# Substitutions in a Minibinder for a Nitrospira Prolyl Isomerase

The target was a peptidyl-prolyl cis-trans isomerase from Nitrospira.

Target sequence: MNISKGDLVSVEYTIRLDDDRVIETTVGEAPLSYTHGQNEILQGLEAGLEGMRLGAAKVITVKPADAYGEIHPEGFFEVQRDRVPTEAQRIGIKLETTAPDGRVVFPYVAEIRTNVIVLDLNHPLAGRTLRFDVRVVDIQRGERQLVTGGMRGRETEA

Starting binder sequence: RSYSRRGLRLEAEVTLPPGAPYVQEVAVEATLTDPDGRRHRVRLSIWVNLPEPPEEPLTVRFVLEAPDPKQLRRLLRFGSRFSAVVER

Co-folded model of the target and the binder:
């Protein structure tokens, strides 16, 4: 039985960075459950899981473009230090602010200077290649038999 | 839907303006449908990862299903990412 679109899939995984540092693991915990083909997980990870058999194990390498993106220099900007609450003036702290176009954005503190703080809109893992050691531990195929005359929005064909 | 068995379903949508940054975390209002079919409005943030800045307004839609709240939080936090899907 192979993973295909619409399946409810359970996987065990360990996420490593390109320097082998472990970011997160399911070892000692319940597996991750997701519906395949619904964009619930990283695109590169989902693509690597496509067609895997129940019980199979694999290393899936996901480059930045299919993970958290490349580092974009335009993602860095400065704010006046006195505009940032003192308790939030620490490297790596996530701020909430409103961009000029009215969107709420969440930059991270990248650098603290005498009169300014450098903020970063890039994901903390931008520019990093991720390595997923995965094992497929369960696949539940859809029972979803749509009554075509009386649609309910359950699906396997999209 | 596929194999959803009275689990949780999270639906979110955000429209990005032309020239929006390639990758950013944005606040969204999402709809959470619980196992009883009741709908709740929730606020969360999502990461939007685009291959290039959009030239016109772009709507990104996400659907996330999980059997229980623990799995949903895991998908949101540790092993899942919302991916942008271009729709026209």
């Amino acid at each position: 039985m192979n993973i295909s679109k619409g399946d409810l899939v359970s996987v065990e995984y360990t996420i490593r960075l390109d320097d082998d540092r472990v970011i997160e693991t399911t070892v000692g915990e319940a597996p991750l459950s997701y519906t395949h083909g619904q964009n619930e997980i990283l695109q590169g990870l989902e693509a690597g899981l496509e067609g895997m058999r129940l019980g199979a194990a694999k290393v899936i390498t996901v480059k930045p473009a299919d993970a958290y993106g490349e580092i974009h220099p335009e993602g860095f900007f400065e704010v006046q230090r006195d505009r940032v609450p003192t308790e939030a003036q620490r490297i790596g702290i996530k701020l909430e602010t409103t961009a000029p176009d009215g969107r709420v954005v969440f930059p991270y503190v990248a650098e603290i200077r005498t009169n300014v703080i450098v903020l970063d809109l890039n994901h903390p893992l931008a520019g990093r290649t991720l390595r997923f050691d995965v094992r497929v531990v369960d696949i539940q195929r859809g029972e979803r038999q749509l009554v075509t005359g009386g649609m309910r929005g359950r699906e396997t064909e999209a | 839907r596929s194999y959803s068995r009275r689990g949780l379903r999270l639906e979110a949508e955000v429209t990005l303006p032309p020239g929006a940054p390639y990758v950013q975390e944005v606040a969204v209002e999402a709809t959470l449908t619980d196992p009883d079919g009741r709908r709740h409005r929730v606020r969360l943030s999502i990461w939007v990862n685009l291959p290039e800045p959009p030239e016109e307004p772009l709507t990104v839609r996400f659907v996330l299903e999980a059997p229980d709240p623990k799995q949903l939080r895991r998908l949101l936090r540790f092993g899942s990412r919302f991916s942008a899907v271009v729709e026209r």

All structures and binding effects described here were predicted by computation, not measured in a laboratory.

## R1G/F78H

In the starting design, the first baseline, the binder's terminal Arg1 rested against target Arg154, and its helix residue Phe78 against target Glu24. The R1G/F78H variant was predicted to bind about as well as the baseline and was not kept. Gly1 made no lasting contact, while His78 stayed against Glu24 and hydrogen-bonded to it. The gain and loss may have offset each other, or both may have been minor.

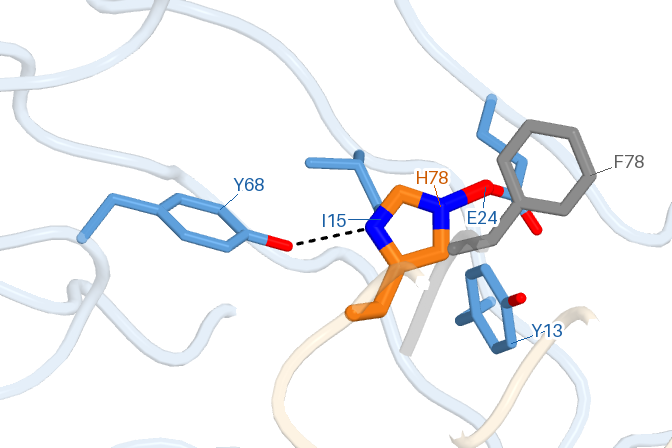
F78H near target Tyr13, Ile15, Glu24 and Tyr68, with the old side chain gray, the new one orange and target residues blue. Each close-up shows one of several predicted models, with close polar atoms joined by dashes; some don't hold up in repeat predictions, and the text doesn't count them.

## R74Y/L75H

In the binder's helix, Arg74 formed a salt bridge with target Glu29 and hydrogen bonds to the backbone of Ala30 and Pro31. Both it and Leu75 lay against target Leu32. R74Y/L75H appeared to hurt predicted binding and was discarded. The complex could not be modelled reliably, so the new contacts were unknown. Removing a charge while making a hydrophobic contact more polar may have been too disruptive, but neither substitution could be blamed individually.

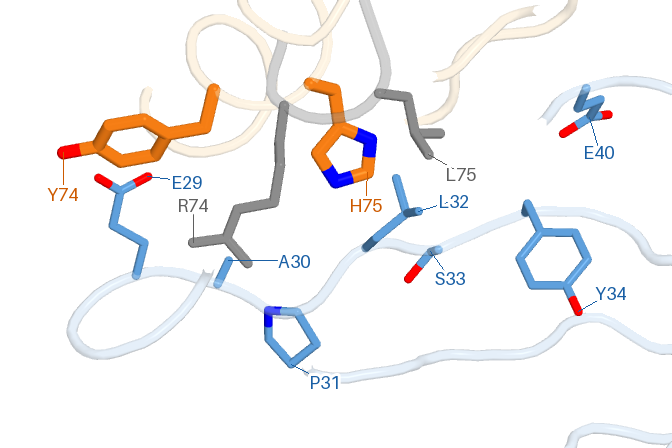
R74Y/L75H with target Glu29, Ala30, Pro31, Leu32, Ser33, Tyr34 and Glu40.

## S80G

Binder Ser80, in the loop after the helix, touched target Ile41. Benchmarked against the baseline, S80G ranked equally for predicted binding, and serine stayed. Glycine lost the contact, which had probably contributed little.

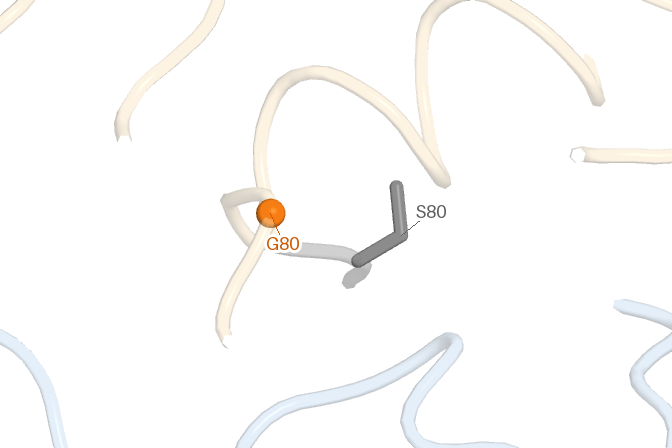
S80G, with no target residue near enough to draw.

## R5L

Arg5, in the binder's N-terminal loop, hydrogen-bonded to target Gln140. The R5L variant was expected to bind much as the baseline did and was set aside. Leucine's side chain could not form that bond and found no regular partner. Exposed hydrogen bonds compete with water, which may explain the tolerance.

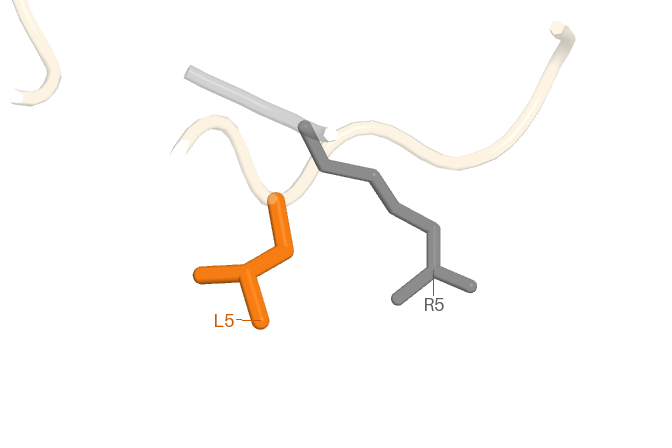
R5L, with no target residue in drawing range.

## Y22V/R74F

Binder loop residue Tyr22 leaned on target His72, while Arg74 held its polar network around target Glu29. Y22V/R74F seemed not to matter for predicted binding and was not adopted. In a shifted pose, Val22 touched target His72 and Glu74, and Phe74 exchanged the polar bonds for packing against target Glu24 and Leu32. Binder Val26 and Arg81 also reached target Arg103 and Ala67, respectively. The added packing may have compensated, and Arg74 was evidently replaceable in this combination.

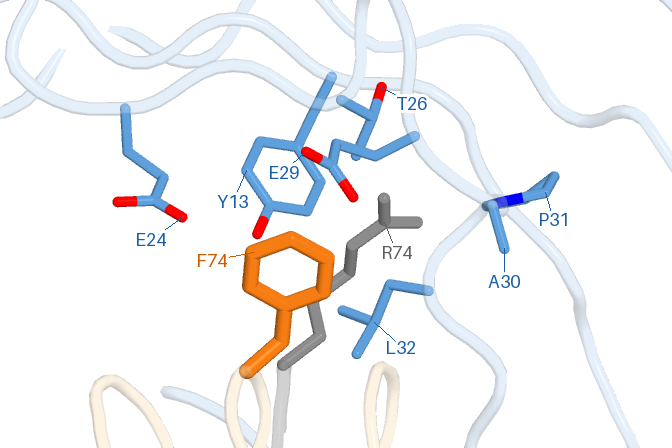
R74F with target Tyr13, Glu24, Thr26, Glu29, Ala30, Pro31 and Leu32.

## R81G

The binder's loop residue Arg81 lay against target Leu42. Compared with the baseline, R81G ranked level for predicted binding, so arginine remained. Gly81 gave up that packing but formed a main-chain hydrogen bond with the backbone of target Asn39, plausibly an even trade.

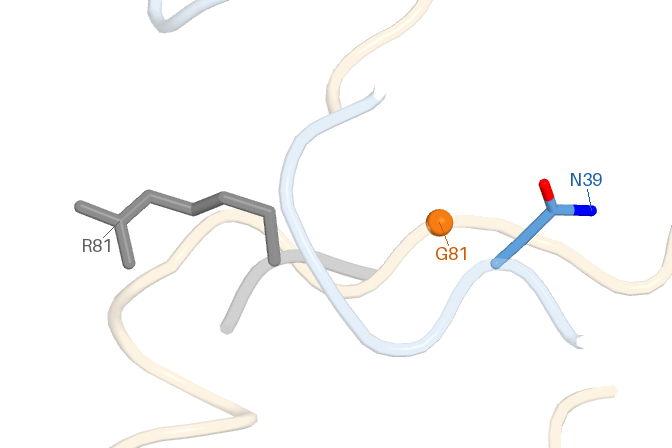
R81G beside target Asn39.

## F82N

Phe82, in the same binder loop, only grazed target Asn39. The F82N variant was predicted to bind better and became the baseline. Asn82 nestled against target Asn39 and Gln43, making a backbone-mediated hydrogen bond with the former and a further hydrogen bond with the latter. Binder Val26 also met target Arg103. A small amide, able to donate and accept hydrogen bonds, probably suited this polar patch better than a phenyl ring.

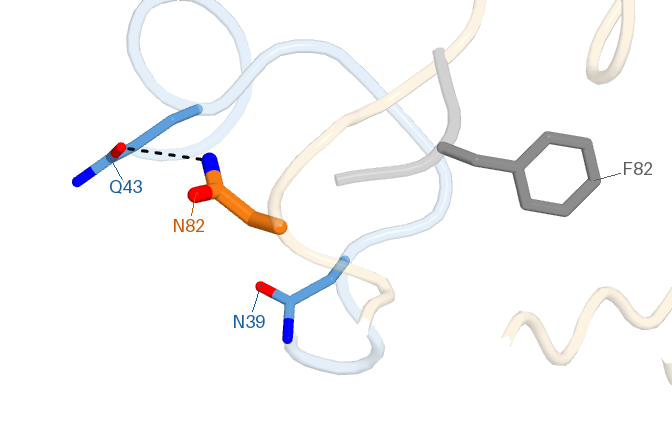
F82N beside target Asn39 and Gln43.

## Y22P

Binder Tyr22 still rested on His72, in a target loop. Y22P appeared to help predicted binding and joined F82N in the baseline. Pro22 preserved the contact, and binder Val14 gained one with target Arg103. Valine had also reached His72 in the earlier double variant, so an aromatic ring seemed unnecessary. Proline's particular advantage may have come from stiffening the loop next to binder Pro21.

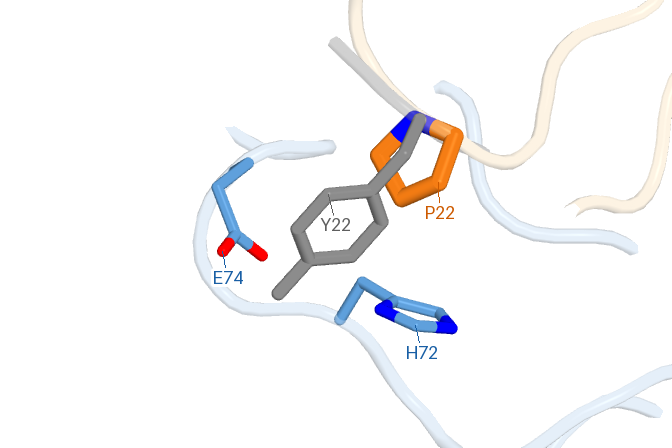
Y22P near target His72 and Glu74.

## S2R/L64M

Ser2, near the binder's N terminus, had no consistent partner, while its strand residue Leu64 touched target Glu40. Set against the baseline, S2R/L64M ranked equally for predicted binding and was dropped. Neither new residue engaged the target steadily, and binder Asn49 lost its hydrogen bond to the backbone of target Ala67. The lost contacts were apparently dispensable here.

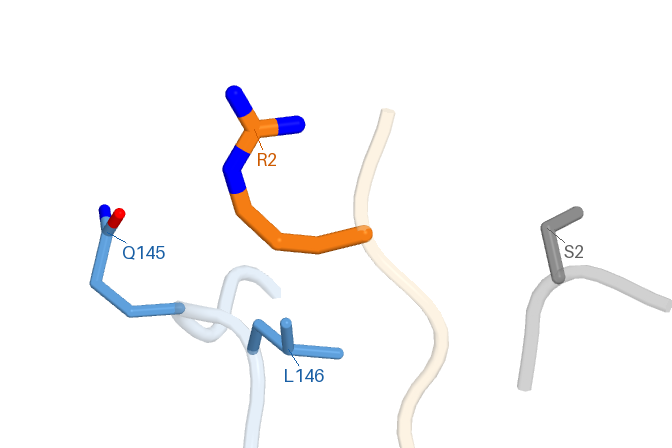
S2R near target Gln145 and Leu146.

## F62L/S80G

In this baseline, neither Phe62, on a binder strand, nor Ser80 maintained contact with the target. The F62L/S80G variant was predicted to bind better, and both substitutions were carried forward. The pose shifted, with Gly80 brushing target Ile41 and Leu42 and Leu62 still making no steady contact.

Such light contact hardly explained the gain. Leucine may have altered the binder's internal packing, or glycine may have let the loop settle differently. S80G alone had been neutral, but in an earlier baseline, so the credit could not be divided.

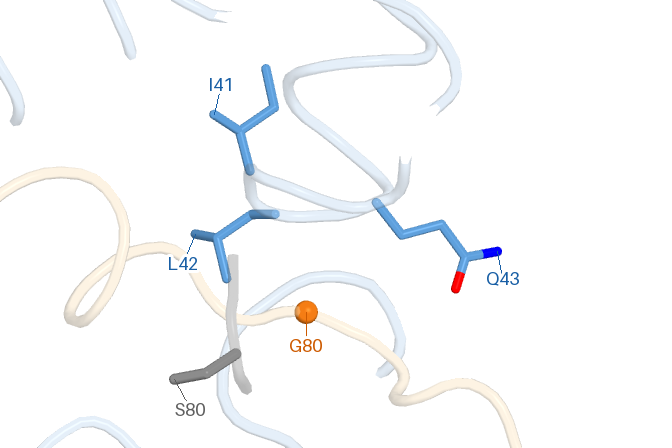
S80G near target Ile41, Leu42 and Gln43.

## F78L

Binder Phe78 now occupied a hydrophobic pocket formed by target Tyr13, Ile15, Leu32, Ile41, Leu42 and Phe132, and shared a main-chain hydrogen bond with Leu42. F78L seemed to weaken predicted binding, and phenylalanine was retained.

Leu78 kept the hydrogen bond but no longer packed against Ile15, Leu42 or Phe132. Binder Pro17 replaced Val14 against target Arg103, and binder Pro21 and Pro53 lost target Glu74. Leucine probably underfilled the pocket. Histidine had been tolerated in R1G/F78H, but in a model where this position lay against target Glu24 instead.

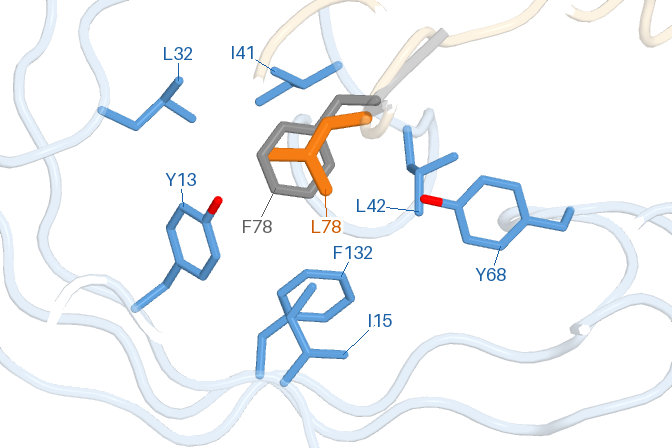
F78L among target Tyr13, Ile15, Leu32, Ile41, Leu42, Tyr68 and Phe132.

## S2R/R5E

In the binder's N-terminal loop, Ser2 skimmed target Gly142 and Glu143, and Arg5 now lay against target Leu8. Benchmarked against the baseline, S2R/R5E ranked lower for predicted binding and was rejected. Arg2 only grazed Glu143, and Glu5 had no stable partner.

The pose also moved. Binder Pro21 and Gln24 lost target Leu121, and binder Val23 lost target His72. These distant losses may have outweighed new contacts from binder Pro17 to target Arg103 and from Phe78 to target Tyr68.

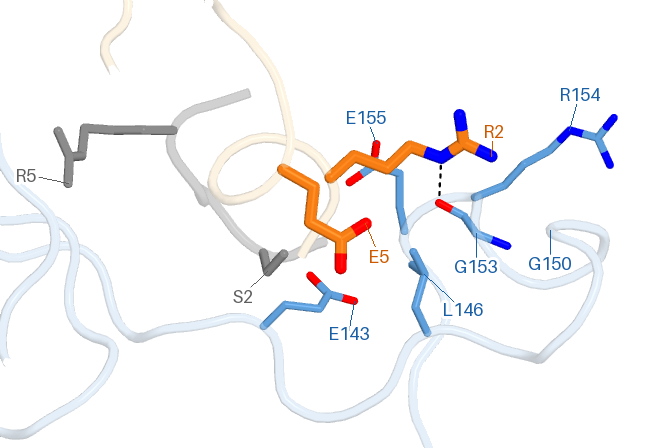
S2R/R5E with target Glu143, Leu146, Gly150, Gly153, Arg154 and Glu155.

## R5E

Made alone, R5E reversed the charge of the binder residue resting on target Leu8. This variant was predicted to bind about the same, and the baseline stood. Glu5 lost the contact, which, as with R5L, suggested that position 5 contributed little. Since S2R had also been tolerated alongside L64M, the preceding decline may have depended on the combination or the baseline.

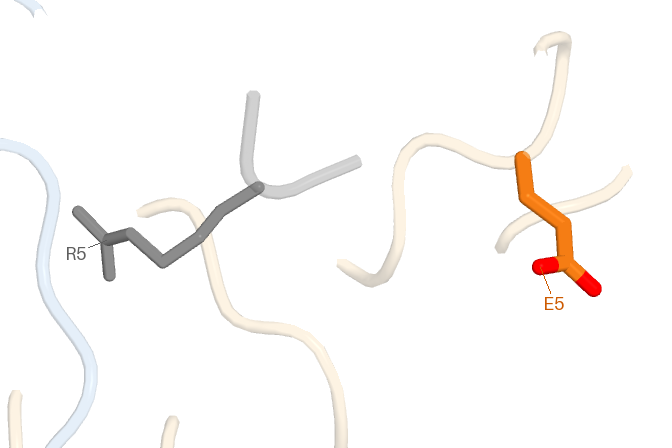
R5E, with no target residue close enough to show.

## E52S

Glu52, in a binder loop, had no sustained contact with the target. E52S appeared to hurt predicted binding and was not kept. Ser52 likewise found no partner. Binder Val23 lost target His72, while binder Phe78 gained a backbone hydrogen bond with target Tyr68. No direct contact explained the decline, although a change in loop shape was possible.

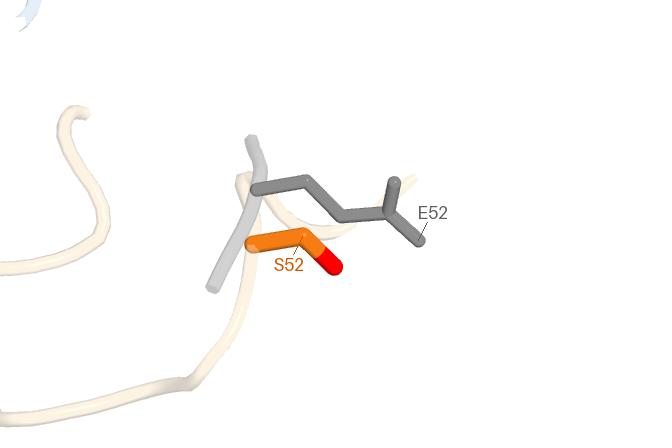
E52S, with no target residue drawn nearby.

## V63S

Val63, on a binder strand, lightly touched target Glu40. Relative to the baseline, V63S ranked equally for predicted binding, and valine stayed. Ser63 skimmed target Gln38 and Glu40, probably too lightly for its hydroxyl to matter.

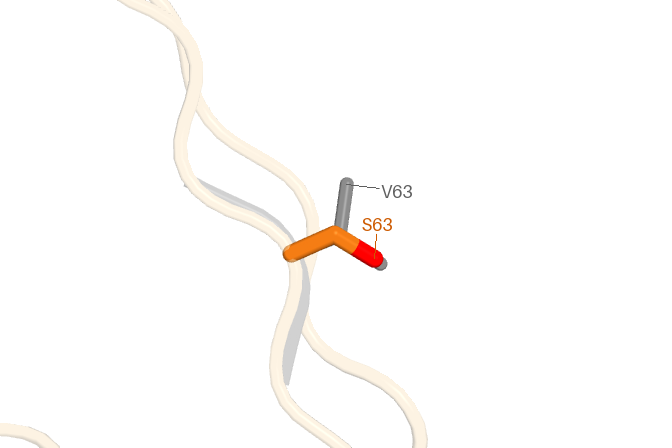
V63S, with no target residue near enough to appear.

## What the target wants from a binder

The best design carried Y22P/F62L/S80G/F82N. It ranked far above the start for predicted binding, and its interface was modelled with confidence.

Final binder sequence: RSYSRRGLRLEAEVTLPPGAPPVQEVAVEATLTDPDGRRHRVRLSIWVNLPEPPEEPLTVRLVLEAPDPKQLRRLLRFGGRNSAVVER

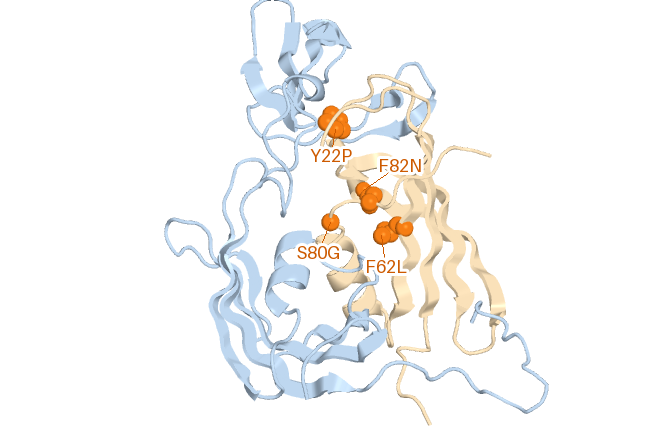
The final complex, with the target pale blue, the binder pale orange and side chains that differ from the start as orange spheres.

The predictions favored a large aromatic side chain at binder position 78, filling the pocket around target Tyr13, Ile15 and Phe132. Nearby, binder Leu75 packed against target Leu32 and Tyr34, Gln71 and Arg74 hydrogen-bonded to the target backbone, and Lys70 and Arg77 paired with target Glu29 and Glu24, respectively.

On a second surface, binder Glu25 and Ala27 made main-chain hydrogen bonds with target Phe106 and Val104. Glu25 also formed a salt bridge with target Lys94, and binder Trp47 covered target Asn122, His123 and Pro124. These residues were never varied, so their value was inferred from the model alone.

The predictions also favored proline at binder position 22, against target His72, and Leu62 together with Gly80. They preferred a small amide at position 82, although its hydrogen bonds were not evident in the final model. They argued against leucine at position 78, serine at position 52, and the pairs R74Y/L75H and S2R/R5E. Single substitutions at binder positions 5, 63 and 81 made little predicted difference.